The target was an AlpA family phage regulatory protein from Burkholderiales, or possibly one domain of it: MEKLQALQVEMPQAGYIRQAGLLEVLPISPATLWRWVNKDAFPKPVKLSSRVTAWRFDEVRCWLQANG

The starting binder was an antibody Fv: VH: QVQLQESGPGLVKPSQTLSLTCTVSAYSISSYATYNWIRQHPGKGLEWIGYISLSGSPYYNPSLKSRVTISRDTSKNQFSLKLSSVTAADTAVYYCARGNVILGMASWGQGTTLTVSS VL: DIQMTQSPSSLSASVGDRVTITCRASQNIDFVVAWYQQKPGKVPKPLIYSAKSLHSGVPSRFSGSGSGTDFTLTISSLQPEDVATYFCHQSFGRPETFGAGTKLELK

Computed backbone of the complex, before any changes:
Amino acid sequence: MEKLQALQVEMPQAGYIRQAGLLEVLPISPATLWRWVNKDAFPKPVKLSSRVTAWRFDEVRCWLQANG
Amino acid sequence: QVQLQESGPGLVKPSQTLSLTCTVSAYSISSYATYNWIRQHPGKGLEWIGYISLSGSPYYNPSLKSRVTISRDTSKNQFSLKLSSVTAADTAVYYCARGNVILGMASWGQGTTLTVSS
Amino acid sequence: DIQMTQSPSSLSASVGDRVTITCRASQNIDFVVAWYQQKPGKVPKPLIYSAKSLHSGVPSRFSGSGSGTDFTLTISSLQPEDVATYFCHQSFGRPETFGAGTKLELK
């Protein structure tokens, strides 16, 4: 939880973060991340292109605040 | 601190529809937390009824899904349970609870007793 | 549906005893288990999340362990205020399910 709180301070206000970058700051497995998304309890990613899936950073920040 | 409070009739006749409302403080129910209904039959364990979350799409226990509707009113920061065609088997204490994918159900209402009596 | 088989259904122990309550999932649920304490006439209170982590304000005599299918709640030295029914809970899959509960009493 301390790393998640520090993340709120350090991350930019807008932009996108891809799965690899997201998992560097959320200490969870890819399987866990997708389970969270599928439970409708974590921000859903968006497709920026056919090969680029990313999360909106403002939504991840909002999730951290709502769960912090 | 988040607080949850159930409200509802207390007594319902068989075949009627139970309707309960949970009022949430401190956090918007249009959020990534889960807003759950759980019930506990007299002297027994806990049964998850379902939840609603950010999308507004509810998720139900398959054992109840034909009779259950969970909905929300974001302007009042409330979410609700309707359970149709009730029988004596639906007599229980009904709780609302706020949870998330990390902490589980971290905040519970005080519960409201529903009795189904003919 | 994921079944959570909790044992024992009841037990009696003396103040100071080490108490162990187990919960077995019918499939691998990783670490996605929580434990709740329900005192007589009260609402369930969260104790443990993610199998091993204590909720804020929970006494350190409580601990959780396990992953996969086998999970344990331990009270290292039973106190009188620990008289309650304890439930495990999985939120790995839907429907979410609880163990049947363990009623803990003092001898």

Residues are numbered sequentially along each chain; the binder's are marked VH or VL, and unmarked residues belong to the target. All structures and binding outcomes described here were computed, and none was measured.

The site comprised a helix bearing Arg35, Trp36 and Lys39, the loop from Asp40 to Lys44, and a later helix bearing Trp63, Ala66 and Asn67. Initially, CDR-H2 met Asp40, CDR-H3 covered the tryptophans and Asn67, and CDR-L3 faced Arg35 and Lys39.

## Variant 1

VH Y51L/S55G/N100L and VL S91F replaced residues that hydrogen-bonded to the Lys39 backbone, Asp40, Asn67 and Lys39, respectively. With these substitutions, the binder was predicted to grip the target far worse than the starting design, which remained the current lead. No reliable pose emerged. The combined loss of polar side chains may have been responsible.

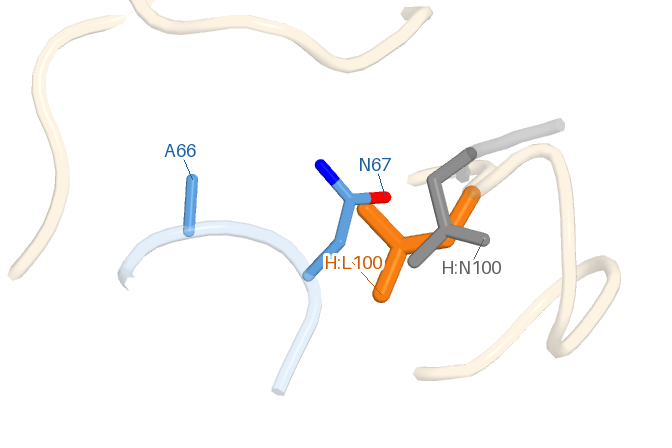
VH N100L is shown near Ala66 and Asn67, with the old side chain gray, the new one orange and target residues blue. In every panel, a dashed line is a polar contact in that particular model; the text follows the consensus of the predictions, so the two can differ.

## Variant 2

In VH L54F/S55Y/R98I, the original leucine had grazed Asp40, the serine had hydrogen-bonded to it, and the arginine had bonded to the Ala66 backbone. The substitutions boosted predicted affinity, and this variant became the current lead.

VH Phe54 lay against Asp40, Ala41 and Phe42, while VH Tyr55 spanned Asp40 and Lys44, hydrogen-bonding to the latter's backbone. VH Ile98 made no lasting contact. Broader aromatic coverage of the loop plausibly outweighed the lost bonds, although no substitution was tested alone.

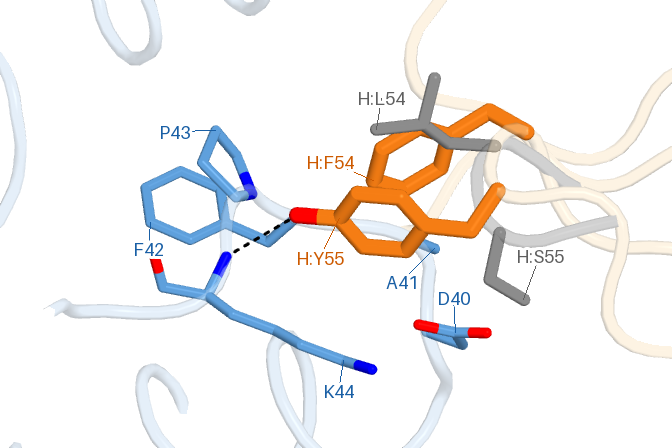
VH L54F/S55Y is shown beside the loop from Asp40 to Lys44.

## Variant 3

The binder was next altered by VH Y32E/S53L/Y59F and VL E96T. VH Tyr32 had rested against Pro43, Cys62 and Trp63, VH Ser53 and Tyr59 had hydrogen-bonded to Asp40, and VL Glu96 had paired with Lys39. The modelled grip was greatly loosened, and the variant was discarded. Its pose was uncertain, but placing a charge against a largely nonpolar patch may have contributed.

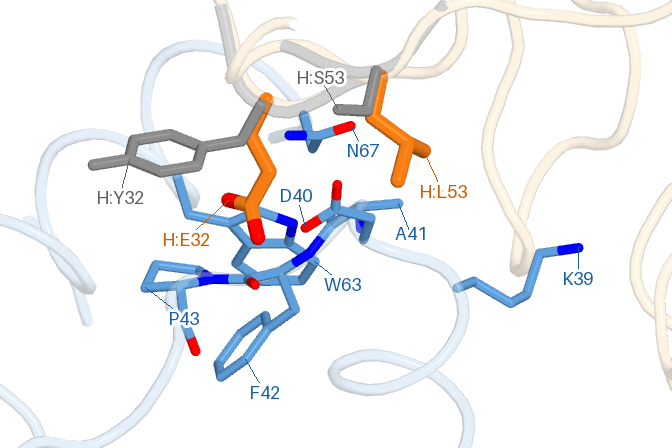
VH Y32E/S53L is overlaid on the earlier design's pose, near Asp40, Pro43 and Trp63.

## Variant 4

VL V32E replaced a valine that only brushed Arg35. The computed interaction gained strength over the current lead, and the substitution was carried forward.

VL Glu32 formed salt bridges with Arg35 and Lys39 and both contacted and hydrogen-bonded to Trp36. VL Phe31 also reached Trp36, although VL Glu96 lost its bridge to Lys39. A carboxylate probably suited this basic helix face because it supplied the countercharge that valine could not.

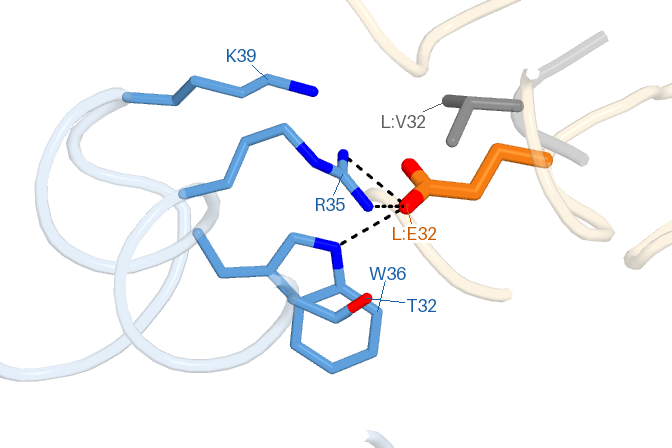
VL V32E is shown with Thr32, Arg35, Trp36 and Lys39.

## Variant 5

VH S53Y/V101I and VL G93S/R94N changed the VH serine bonded to Asp40, the VH valine against Trp36, and two VL residues beside Lys39. The model indicated a severely weakened interface, so the current lead was kept. No dependable pose was available to explain this, though tyrosine may have been too bulky for the serine's position.

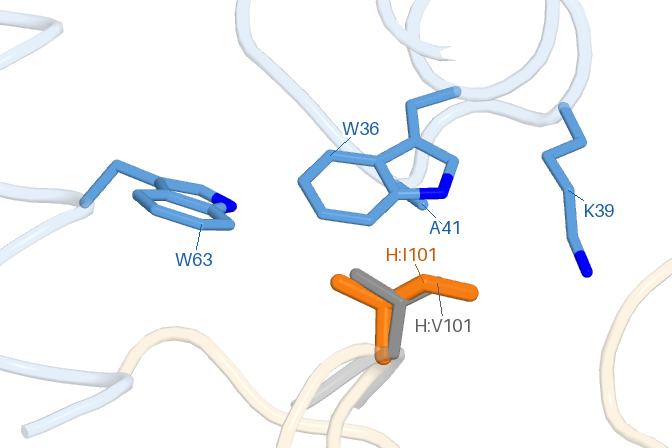
VH V101I is shown among Trp36, Lys39, Ala41 and Trp63.

## Variant 6

VH N100Q/I102F/L103K was combined with VL S91E. VH Asn100 had bonded to Asn67, VH Ile102 had touched Met1 and both site tryptophans, VH Leu103 had skimmed Asn67, and VL Ser91 had made a backbone bond to Lys39. With these substitutions in place, predicted engagement was worse than for the current lead, which was retained.

VH Gln100 bonded to the Ala66 backbone instead, VH Phe102 kept the tryptophan contacts, and VL Glu91 gained no salt bridge. VH Phe54 lost Phe42 and VL Phe31 lost Trp36, suggesting that larger side chains disturbed the surrounding fit.

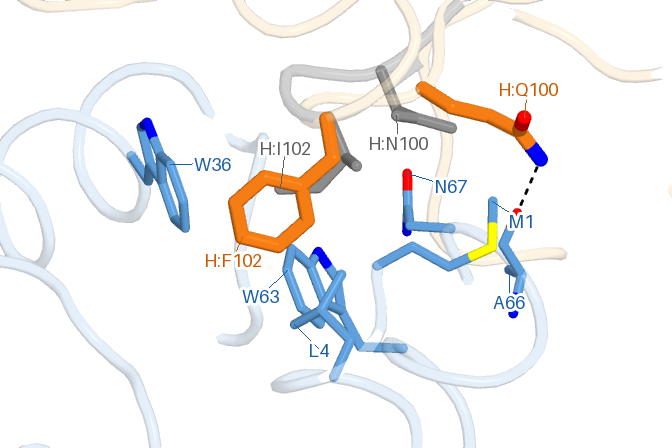
VH N100Q/I102F is shown with Trp36, Trp63, Ala66 and Asn67.

## Variant 7

VH A33L enlarged a residue with no persistent target contact. The resulting binder was expected to grip the target worse and was set aside. VH Leu33 reached Ala66, while VL Arg94 lost contact with Lys39. These changes did not clearly explain the outcome, but an added contact was evidently no guarantee of improvement.

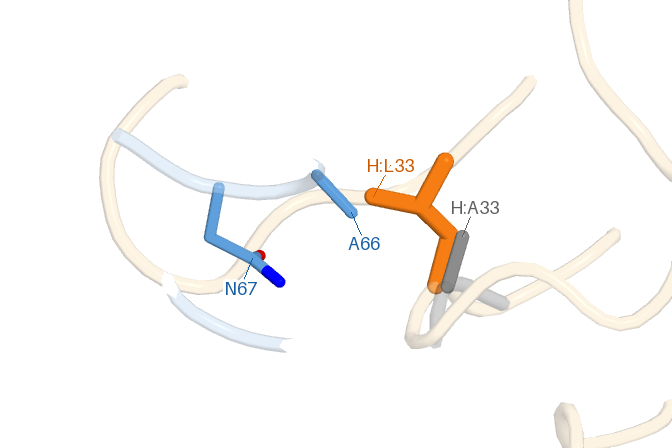
VH A33L is shown near Ala66 and Asn67.

## Variant 8

VL S53N changed a CDR-L2 serine that did not engage the target. The substitution left predicted affinity about the same and was not adopted. The asparagine likewise stayed clear of the target, probably explaining the indifference.

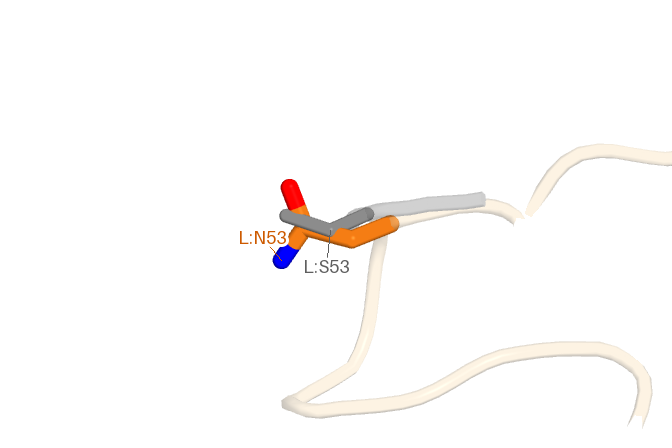
VL S53N is shown, with no target residue near enough to draw.

## Variant 9

VH S53T/Y55R/L103F altered the serine bonded to Asp40, the tyrosine spanning Asp40 and Lys44, and the leucine skimming Asn67. The computed grip was much loosened, leaving the current lead in place.

VH Thr53 preserved the serine's bond, and VH Phe103 contacted Asn67 and Gly68. VH Arg55 formed a salt bridge with Asp40 but lost the Lys44 backbone bond and brought positive charge close to that lysine. Repulsion may therefore have contributed, along with the loss of the VH Tyr51 bond to Lys39.

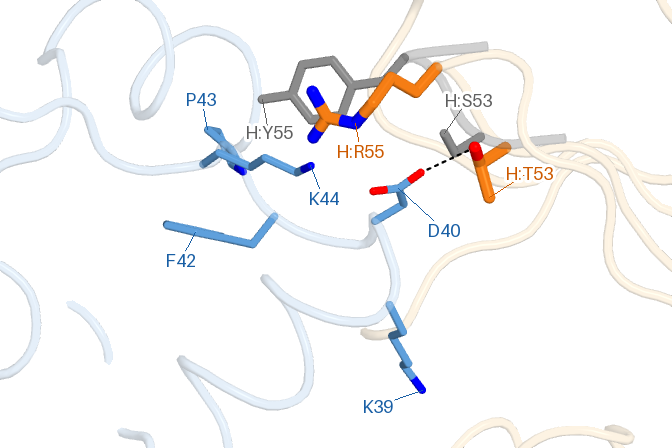
VH S53T/Y55R is shown beside Asp40, Pro43 and Lys44.

## Variant 10

VH S53Y/Y55W and VL F92Y enlarged two residues contacting Asp40 and the VL phenylalanine lying against Arg35. The predicted interaction lost much of its strength against the current lead, and the variant was dropped. It could not be placed with confidence; crowding around Asp40 was one possible cause.

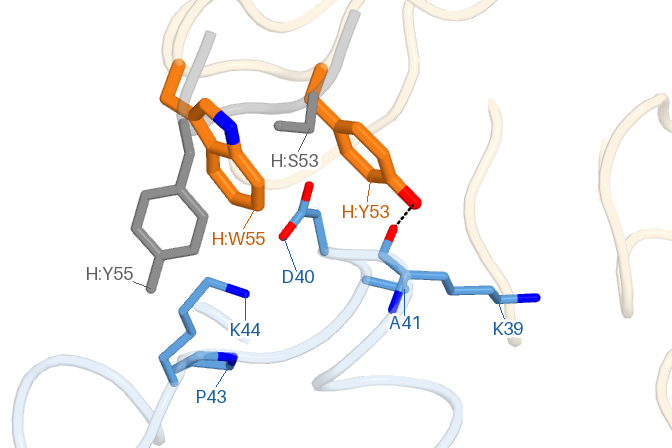
VH S53Y/Y55W is shown near Lys39, Asp40 and Lys44.

## Variant 11

VH S57N/Y59F/N100S was combined with VL F92Y. VH Ser57 had scarcely reached Asp40, VH Tyr59 had bonded to it, VH Asn100 had bonded to Asn67, and VL Phe92 had engaged Arg35 and Lys39. The model indicated a stronger interface, making this the current lead.

VH Asn57 now hydrogen-bonded to Asp40, perhaps compensating for the hydroxyl missing from VH Phe59, which lay against Lys39 and Asp40. VH Ser100 kept the Asn67 bond, and VL Tyr92 preserved its predecessor's contacts. Credit could not be apportioned, but VH Y59F and VL F92Y, both present in earlier rejected variants, were tolerated here.

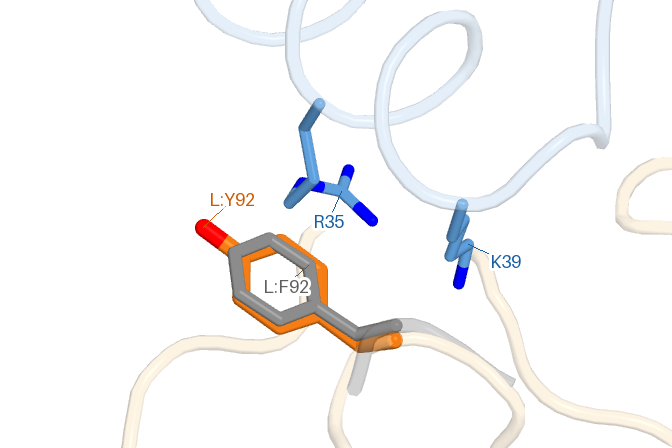
VL F92Y is shown with Arg35 and Lys39.

## Variant 12

VH I102T replaced the isoleucine contacting Trp36, Trp63 and Asn67. With it in place, the target was predicted to be engaged about as well as by the current lead, which was kept. The threonine gave up the tryptophan contacts but hydrogen-bonded to the Asn67 backbone, apparently an even exchange.

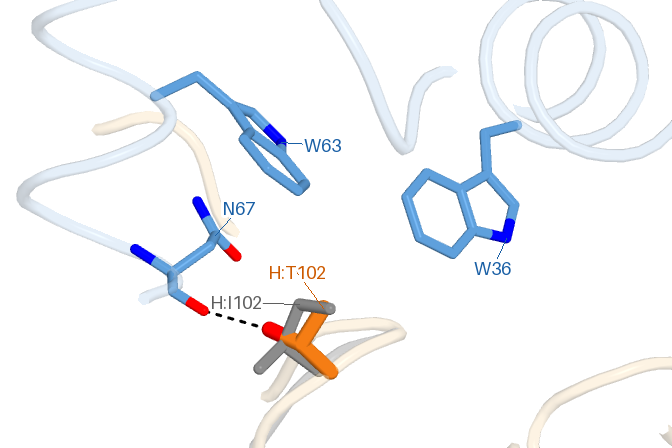
VH I102T is shown with Trp36, Trp63 and Asn67.

## Variant 13

VH A106D introduced a charge at a position with no stable target contact. This binder was modelled to grip about as well as before and was not pursued. The aspartate also found no target partner, suggesting that it lay outside the interface.

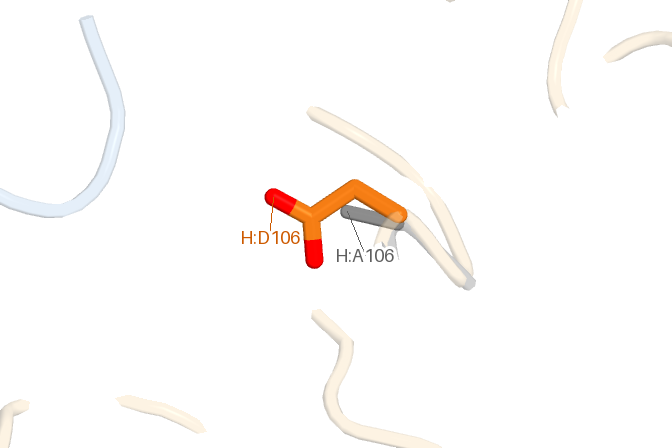
VH A106D is shown, with no target residue within drawing range.

## Variant 14

VH Y32F/L103M was paired with VL S91E/Y92N. VH Tyr32 had covered Pro43, Glu59, Cys62 and Trp63, VH Leu103 had touched Asn67, and both VL residues had made backbone bonds to Lys39, the tyrosine also resting against Arg35. The substitutions compromised predicted affinity and were rejected.

VH Phe32, VH Met103 and VL Glu91 reproduced the earlier contacts. VL Asn92 retained only a backbone bond to Arg35, and VL Glu32 no longer lay against Trp36. Losing the aromatic ring at VL 92 was thus a plausible cause.

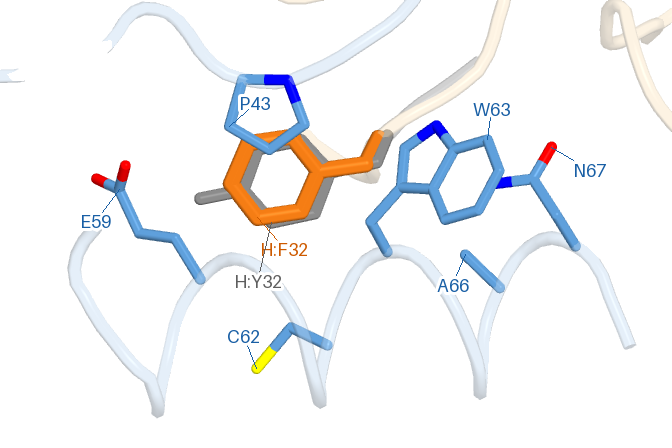
VH Y32F is shown with Pro43, Glu59, Cys62 and Trp63.

## Variant 15

The binder was altered by VH V101I/M105L and VL K52S, of which only the valine had consistently touched the target, at Trp36 and Ala41. Its predicted grip was loosened, and the current lead stood.

VH Ile101 kept those contacts, and the other two positions stayed unengaged. However, VH Phe54 lost Phe42, VL Phe31 lost Ile28, and VL Glu32 fitted less closely against Trp36. The extra bulk at VH 101 may have displaced its neighbours.

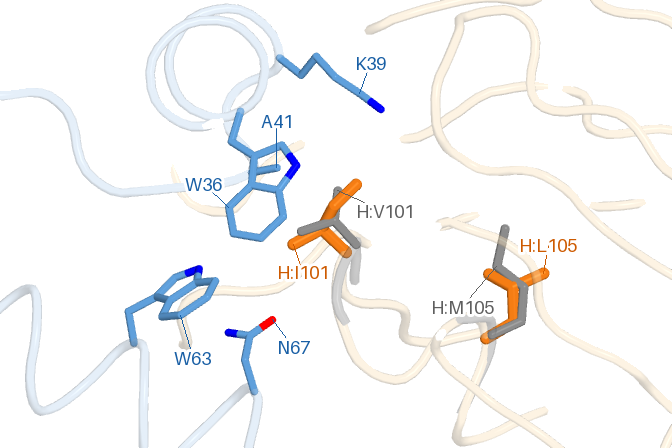
VH V101I/M105L is shown with Trp36, Ala41, Trp63 and Asn67.

## The final design

Variant 11 was the best overall, carrying VH L54F/S55Y/S57N/Y59F/R98I/N100S and VL V32E/F92Y. Its interface was modelled with confidence, and its predicted binding far exceeded that of the starting design.

Final sequence: VH: QVQLQESGPGLVKPSQTLSLTCTVSAYSISSYATYNWIRQHPGKGLEWIGYISFYGNPFYNPSLKSRVTISRDTSKNQFSLKLSSVTAADTAVYYCAIGSVILGMASWGQGTTLTVSS VL: DIQMTQSPSSLSASVGDRVTITCRASQNIDFEVAWYQQKPGKVPKPLIYSAKSLHSGVPSRFSGSGSGTDFTLTISSLQPEDVATYFCHQSYGRPETFGAGTKLELK

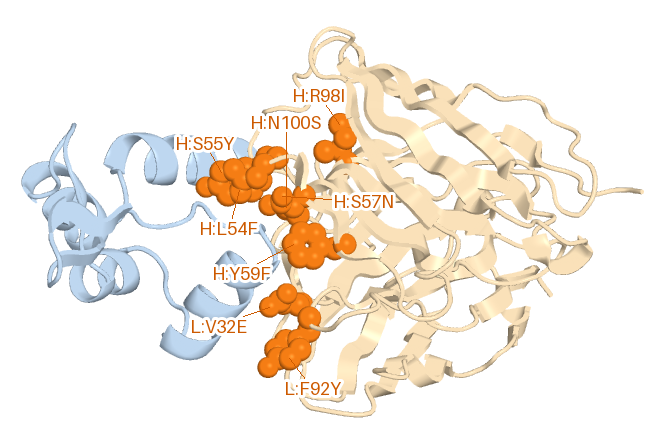
The final complex is shown with the target pale blue, the binder pale orange and substituted side chains as orange spheres.

## What the target favored

The predictions favored an acidic residue at VL 32, facing Arg35 and Trp36, the only gain traced to a single substitution. They also favored aromatic side chains at VH 54 and 55 along the Asp40 to Lys44 loop, at VH 32 against Pro43 and Trp63, and at VL 92 against Arg35. Asp40 was best served by compact hydrogen-bond donors at VH 53 and 57, and Asn67 by a small polar residue at VH 100. Valine suited VH 101 beside Trp36, while VH 102 accepted isoleucine or threonine.

The predictions disfavored leucine at VH 33. More tentatively, since these changes came only in combinations, they argued against enlarging VH Ser53 or VH Val101, placing glutamate at VH 32 or VL 91, and bringing positive charge near Lys44.